Client: Which surface does this nanobody cover? The target is a carrier domain-containing protein from Actinomycetes, or possibly one domain of it.

Target: MTRETVILRLIYEAIDVVNEGLPPGATLEKAPELALFGAEGRLDSLGLVELLAETELRLQDEFSVSVSLVDDKALSQRNSPFRSVASLANYAAEVLGSELPGRGAGE

Starting nanobody: EVQLVESGGGLVQAGESLRLSCAASGSIPGFHLMGWYRQPPGKQREGVAAIFGSGRTYYAESVKGRFAISKANAKNTVYLQMNSLRPEDTAVYYCKVLFKLGAYWGQGTQVTVSS

A model of the two together, with the target as the first chain:
């Protein structure tokens, strides 16, 4: 299973948890193109923080690293990496690459 | 099983303050985010403030500078200090704890701000 596939699965698991706290008409679909935050997004800033927190917890468990997805950029609407599930997955992959102990390019 | 008990709601005049409390009666396993949501009359529930186990805090734009979330580690309790209250802050306020396995909600406490 590729790292990208694993990250997407973890995001979908986080969505399941967040959905338990959302009203029936506001639940998130599990799709890479789903708009999360911003002009077309379904989440307010706190909803995004919750999704990111659940995703962080799962990434930490899965990869045995300490990662943080929630920062000042997460609350900014300009150039946010959290516009969609796909952009969140890409950002998560980026953060993981910087936090995993590297042995150089050999991975 | 976690039970969340909110307290501190009531009727106040605009410009006054209230402090809400949310006490968790069990262990909070696996996740360290607690927060407050509110549902104004006839509207969808919206997020107000959240606090991580680390102490990091986040606020909805509409309450920044007026509300403060905090926690008392020894009491398993989260507080929402609400200052400079406005009629539009009138809502049922819910405490929430978010876990890997799901979410737990309190029963809600009514806050009514009269003009």
């Amino acid at each position: 299973m590729t790292r990208e596939t694993v990250i997407l699965r973890l995001i979908y698991e986080a969505i399941d948890v967040v959905n338990e706290g959302l009203p029936p008409g506001a639940t998130l679909e599990k799709a890479p193109e789903l708009a999360l935050f911003g002009a077309e997004g379904r989440l307010d800033s706190l909803g995004l923080v919750e999704l990111l927190a659940e995703t962080e917890l799962r990434l930490q468990d899965e990869f045995s690293v300490s990662v943080s997805l929630v920062d000042d950029k997460a609350l900014s609407q300009r150039n946010s990496p959290f516009r969609s599930v796909a952009s969140l997955a890409n950002y998560a992959a980026e953060v993981l690459g910087s936090e995993l102990p590297g042995r150089g390019a050999g991975e | 099983e976690v039970q969340l008990v909110e307290s501190g709601g009531g009727l106040v005049q605009a410009g006054e303050s209230l402090r809400l409390s949310c006490a968790a009666s069990g262990s909070i396993p696996g996740f360290h985010l607690m927060g407050w949501y509110r549902q104004p009359p006839g509207k969808q529930r919206e997020g107000v403030a959240a606090i991580f186990g680390s102490g990091r805090t986040y606020y909805a734009e509409s309450v920044k500078g007026r509300f403060a979330i905090s926690k008392a580690n020894a009491k398993n309790t989260v507080y929402l200090q609400m200052n400079s209250l406005r009629p539009e802050d009138t809502a049922v306020y819910y405490c929430k704890v978010l876990f890997k396995l799901g979410a737990y909600w309190g029963q809600g406490t009514q806050v009514t701000v009269s003009s």

Consultant: It covers a mostly helical patch where the target's hydrophobic V49, A53, L57 and V70 lie among acidic residues such as E50 and D61. Numbering is sequential along each chain, not by an antibody scheme. None of these binders has been made or assayed, so all structures and outcomes are predictions.

Client: What does A50->G + F99->M do? A50 in CDR2 grazes target L46, and F99 in CDR3 grazes target E54.

Consultant: It scores below the starting design, which stays. The variant has no reliable modelled pose, so contacts cannot explain the loss.

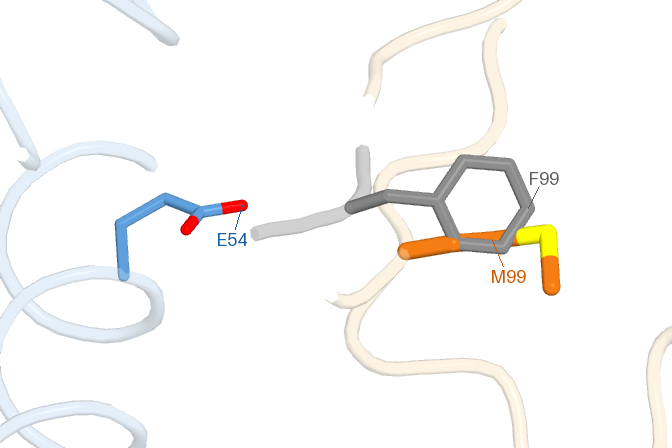
F99->M is overlaid on the earlier pose near target E54, with the old side chain gray, the new one orange and the target blue. In every panel, a dashed line is a polar contact in that particular model; the text goes by what most predictions agree on, which may be fewer bonds.

Client: And F52->Y + Y58->F in CDR2? Both old rings rest on target V49 and V70, with F52 also on target A53 and Y58 on target L75.

Consultant: Predicted affinity increases greatly, making this the best design so far, and both mutations carry forward. Y52 packs against target A53, E56 and V70 and hydrogen-bonds to E56, while F58 keeps target V49 and V70. Elsewhere, binder L98 shifts from target E50 to A53 and L57, and binder K100 loses its bonds to target R58 and D61. The new hydroxyl plausibly suits the patch's acidic edge, but neither mutation can be credited alone.

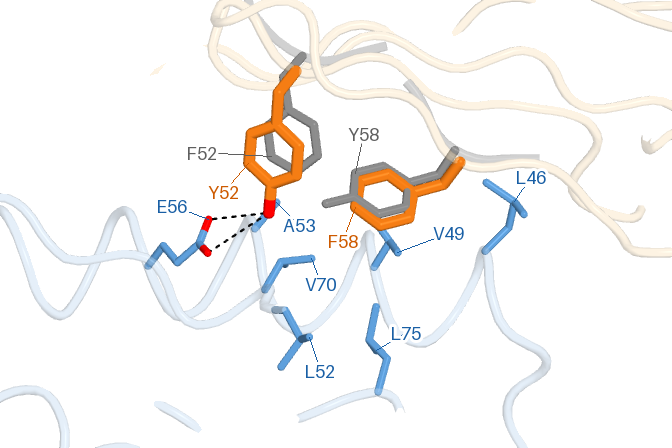
F52->Y + Y58->F is shown with target V49, A53, E56, V70 and L75.

Client: What about Y52->L + K96->H? Y52 has that bond to target E56, and K96 in CDR3 forms a salt bridge with target E50.

Consultant: The pair is predicted to diminish binding. L52 only brushes target V49, A53 and V70, and both it and binder H32 now lack a hydrogen bond to target E56. H96 hydrogen-bonds to target E50 in place of the salt bridge. Looser packing and weaker charge pairing may both contribute.

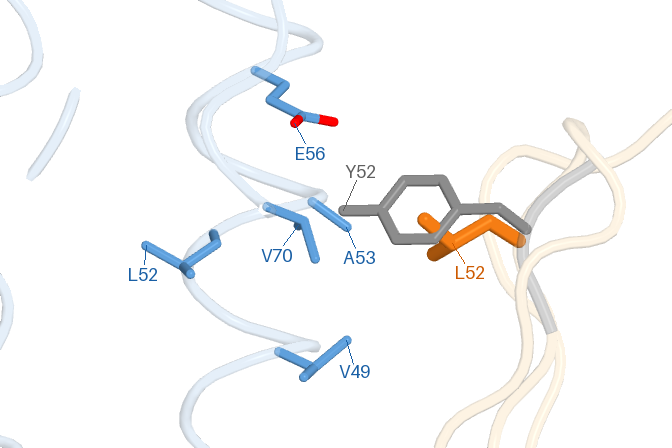
Y52->L is shown with target V49, A53, E56 and V70.

Client: How does Y52->R + L98->D fare? Y52 lies on target A53, E56 and V70, and L98 in CDR3 on target A53, E54 and L57.

Consultant: It scores below the best design so far. R52 forms a salt bridge with target E56 but loses the ring's packing. D98 meets target V17 and E50, placing a negative charge near the target's E50 and E54, which probably repel it.

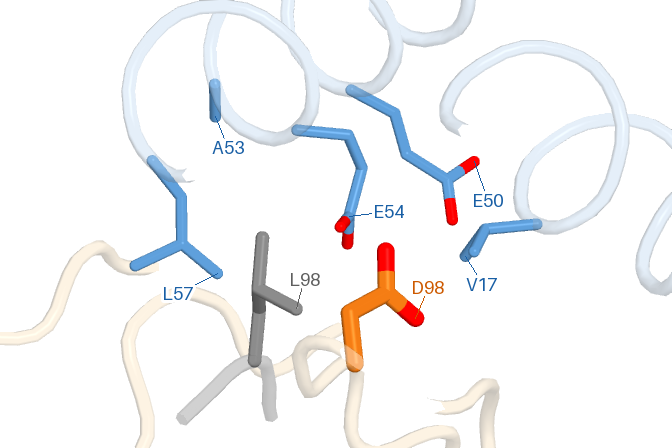
L98->D appears among target V17, E50, A53, E54 and L57.

Client: Take A50->N + F58->R. A50 hardly reaches target L46, while F58 covers target V49 and V70.

Consultant: Predicted affinity decreases. N50 hydrogen-bonds to the backbone of target L46, and R58 pairs with target D72. However, position 58 leaves the two valines, and binder R56 loses its bond to the backbone of target V70. The new polar contacts apparently do not repay those losses.

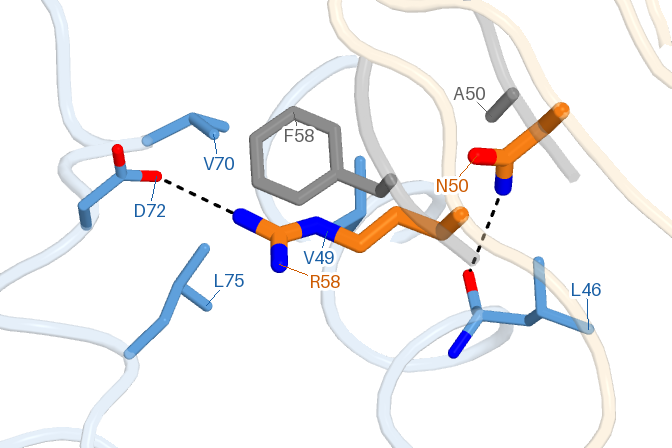
A50->N + F58->R is drawn with target L46, V49, V70 and D72.

Client: What of Y52->H + L98->F, replacing the tyrosine bonded to target E56 and the leucine on target A53, E54 and L57?

Consultant: This variant scores below the best design so far. H52 still bonds to target E56 and touches V70, while F98 lies on target E50 and E54. Neither covers target A53, and F98 misses target L57, suggesting a poorer fit along the helix.

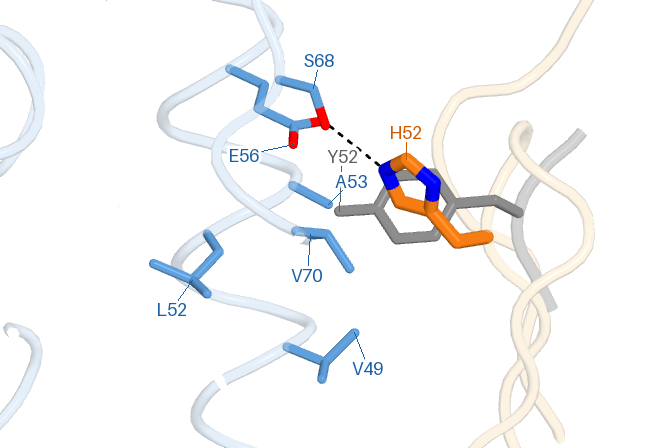
Y52->H is shown beside target A53, E56 and V70.

Client: And F58->N + F99->L? F58 sits on target V49 and V70, and F99 now skims target L57.

Consultant: Together they are predicted to diminish binding. L99 stays just as peripheral. N58 keeps target V49 but lets go of V70, whose backbone also loses its bond from binder R56. A small polar side chain seems a poor cover for these valines.

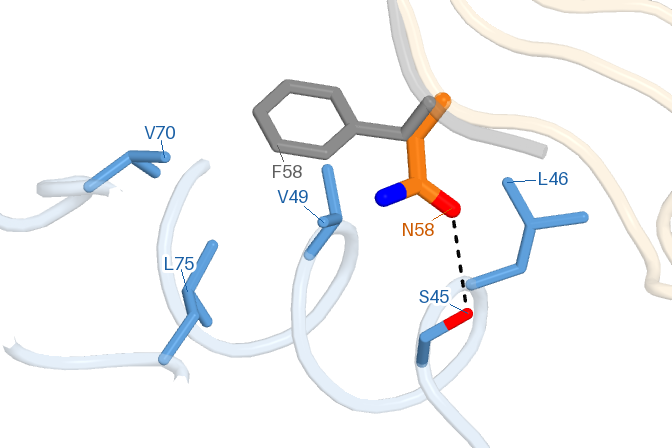
F58->N appears with target V49, V70 and L75.

Client: What happens with Y52->M + R56->Y? Y52 contacts target A53, E56 and V70. R56, also in CDR2, bonds to the backbone of target V70 and forms a salt bridge with target D72.

Consultant: Predicted affinity is essentially unchanged, so neither mutation is kept. M52 packs against target V49, L52, A53 and V70 without bonding to E56. Y56 spreads over target V70, D71, D72 and L75 and hydrogen-bonds to D72. Broader packing may offset the lost polar interactions.

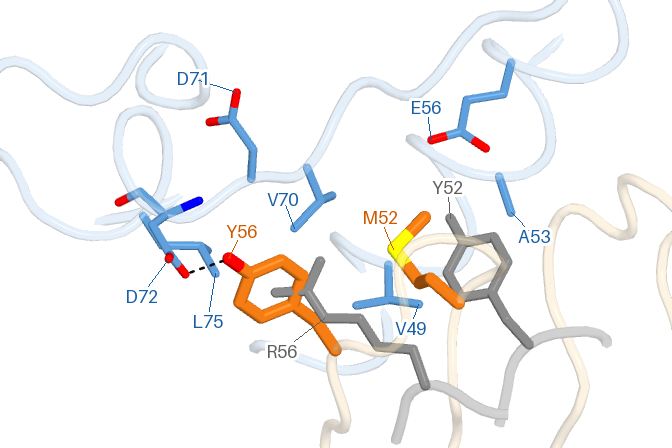
Y52->M + R56->Y is shown with target V49, A53, E56, V70 and D72.

Client: How about L33->F + Y52->R? L33 in CDR1 rests on target V49 and A53, and Y52 on target A53, E56 and V70.

Consultant: The variant scores below the best design so far. F33 adds contact with target E50. R52 pairs with target E56 and touches V49 and V70, but leaves A53. Losing the ring may be the cost, though the contacts do not settle it.

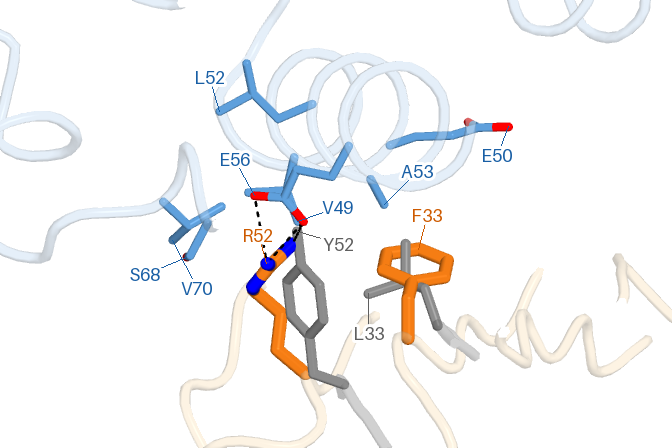
L33->F + Y52->R is drawn with target V49, E50, A53, E56 and V70.

Client: And Y52->R + Y59->F? The same tyrosine at target E56 goes, along with CDR2's Y59, which lightly touches target S45 and L46.

Consultant: Predicted affinity decreases sharply. R52 again pairs with target E56 and touches V70, while F59 grazes target L46. Reduced packing at binder position 52 may contribute, but the contacts do not explain so large a drop.

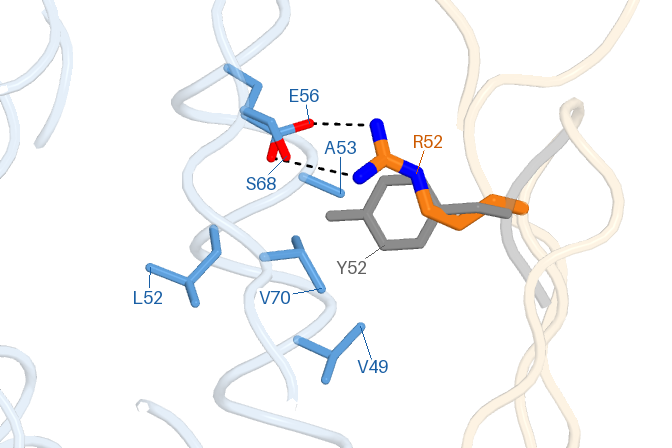
Y52->R appears beside target V49, A53, E56 and V70.

Client: What does R56->H + K96->I do? R56 engages the target's V70 backbone and D72, and K96 pairs with target E50.

Consultant: It is predicted to diminish binding greatly. H56 hydrogen-bonds to target D72, I96 scarcely reaches target E50, and binder L98 slips off target L57. Giving up both salt bridges on this acidic surface is the likely cause.

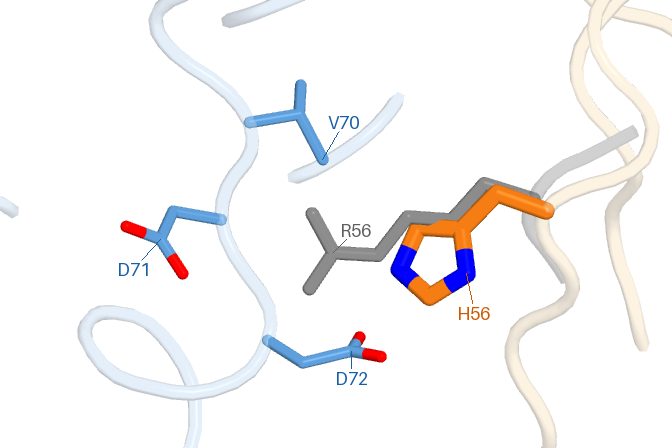
R56->H is shown with target V70, D71 and D72.

Client: And if those same partners of target D72 and E50 change by R56->Y + K96->L?

Consultant: That scores below the best design so far. Y56 packs against target V70 and D72 and hydrogen-bonds to D72. L96 touches target E50 without balancing its charge, and binder L98 loses target L57. Since Y56 appeared in a variant that held level, suspicion falls on losing K96, although the accompanying mutations differ.

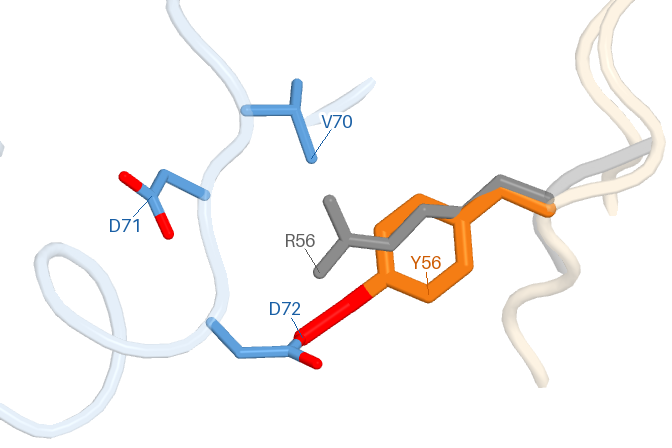
R56->Y is drawn beside target V70, D71 and D72.

Client: What about Y52->P + L98->M? Both old residues touch target A53, with Y52 also on target E56 and V70, and L98 on target E54 and L57.

Consultant: Predicted affinity decreases steeply. P52 makes no lasting target contact, M98 keeps only target E54, and the binder's framework Q44 leaves target P23. Much of the central packing is gone, and proline may also distort CDR2.

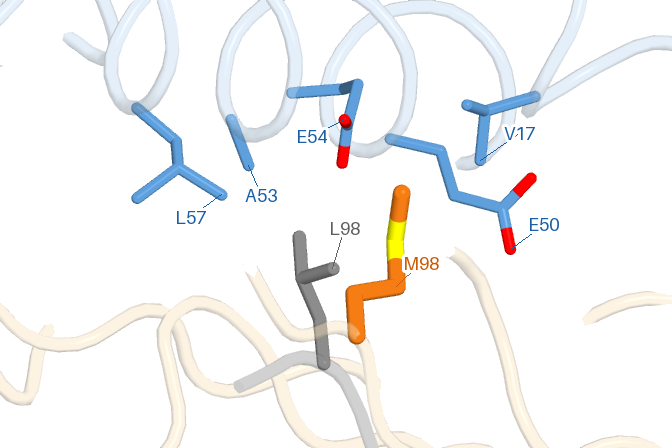
L98->M appears with target A53, E54 and L57.

Client: How does R56->K + A103->N fare? R56 holds the target's V70 backbone and D72, while A103 in CDR3 just brushes target E54.

Consultant: It is predicted to boost binding, and both mutations join the best design so far. K56 keeps the salt bridge with target D72 and packs against V70 without the backbone bond. N103 adds a hydrogen bond to target E54. Gaining a polar partner while preserving the charge pair plausibly helps, though the two effects are not separated.

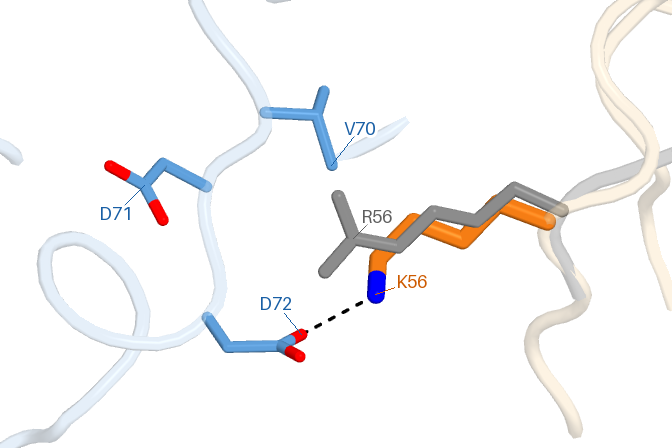
R56->K is shown with target V70, D71 and D72.

Client: Consider F58->L + L98->A. F58 now covers target V49, V70 and L75, and L98 covers target A53, E54 and L57.

Consultant: It scores far below the best design so far. No dependable pose emerges, so the new contacts are unknown. Shrinking two hydrophobic side chains at once may remove too much packing.

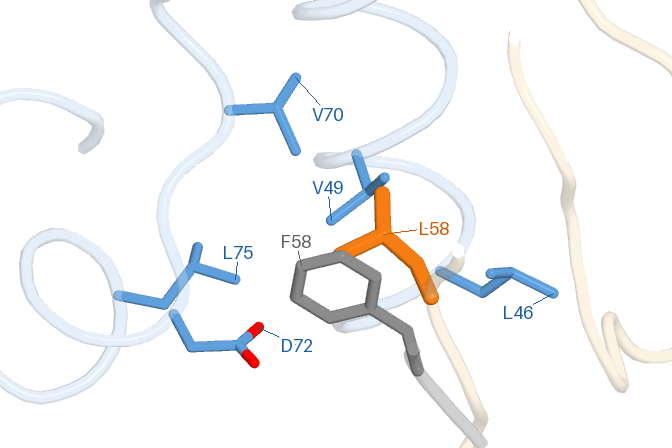
F58->L is drawn with target V49, V70 and L75.

Client: And F58->W + K100->P? F58 has those same contacts, while K100 in CDR3 only grazes target L57.

Consultant: This pair is predicted to diminish binding markedly. W58 lies on target S45, L46 and V49, away from V70 and L75, and binder H32 loses its packing against target E56. P100 still skims target L57. The larger ring may not fit the original site, or proline may strain CDR3.

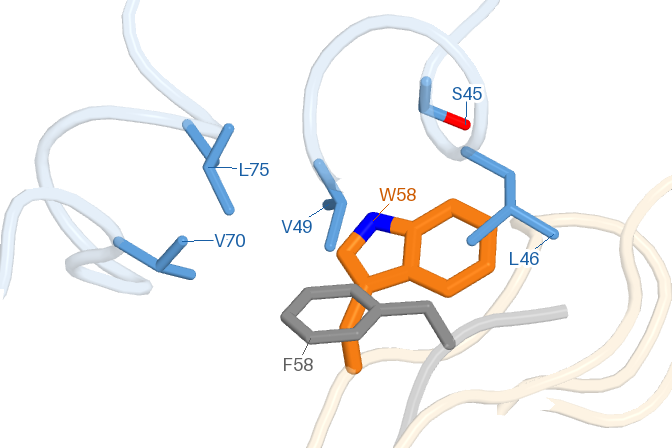
F58->W appears among target S45, L46, V49, V70 and L75.

Client: What does P29->D + G102->N do? Neither P29 in CDR1 nor G102 in CDR3 has a stable contact with the target.

Consultant: Predicted affinity increases, and both mutations are kept. Neither new residue makes a stable target contact either, so the interface does not explain the gain. An effect on loop shape is possible, but that is conjecture.

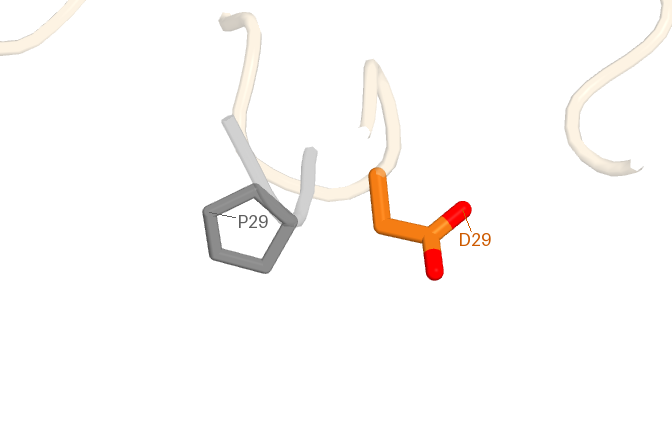
P29->D is shown with the old binder overlaid on the new pose and no target residue close enough to draw.

Client: Which design is best overall?

Consultant: The one carrying P29->D + F52->Y + R56->K + Y58->F + G102->N + A103->N. It scores far above the start, and its interface is predicted with confidence.

Final nanobody: EVQLVESGGGLVQAGESLRLSCAASGSIDGFHLMGWYRQPPGKQREGVAAIYGSGKTFYAESVKGRFAISKANAKNTVYLQMNSLRPEDTAVYYCKVLFKLNNYWGQGTQVTVSS

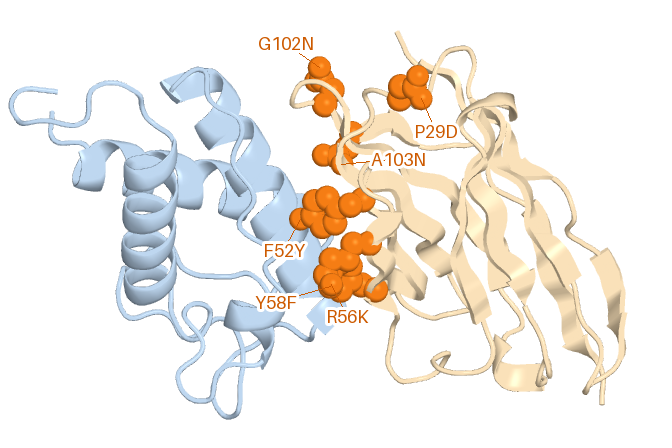
The whole final complex shows the target in pale blue and the binder in pale orange, with side chains that differ from the start as orange spheres.

Client: So what does this target want from a binder?

Consultant: The predictions favor a hydrophobic center bordered by partners for the target's acids. In the center, they favor phenylalanine at binder position 58 over target V49, V70 and L75, and leucine at 98 over target A53, E54 and L57. Binder L33 and L101 extend that packing. Tyrosine at 52 both packs and bonds to target E56, although methionine holds level when paired with Y56.

Around the border, they favor positive side chains at binder 96 and 56, facing target E50 and D72. Binder H32, Y37 and N103 supply hydrogen bonds to target E56, E50 and E54, respectively.

Because the mutations come in pairs, single-position lessons remain inferences. With that caution, the predictions argue against an acid at binder 98, loss of the charge at 96, proline at 52 or 100, and smaller or bulkier replacements for F58. They also disfavor trading the rings at 52 or 58 for arginine, even when it gains a salt bridge.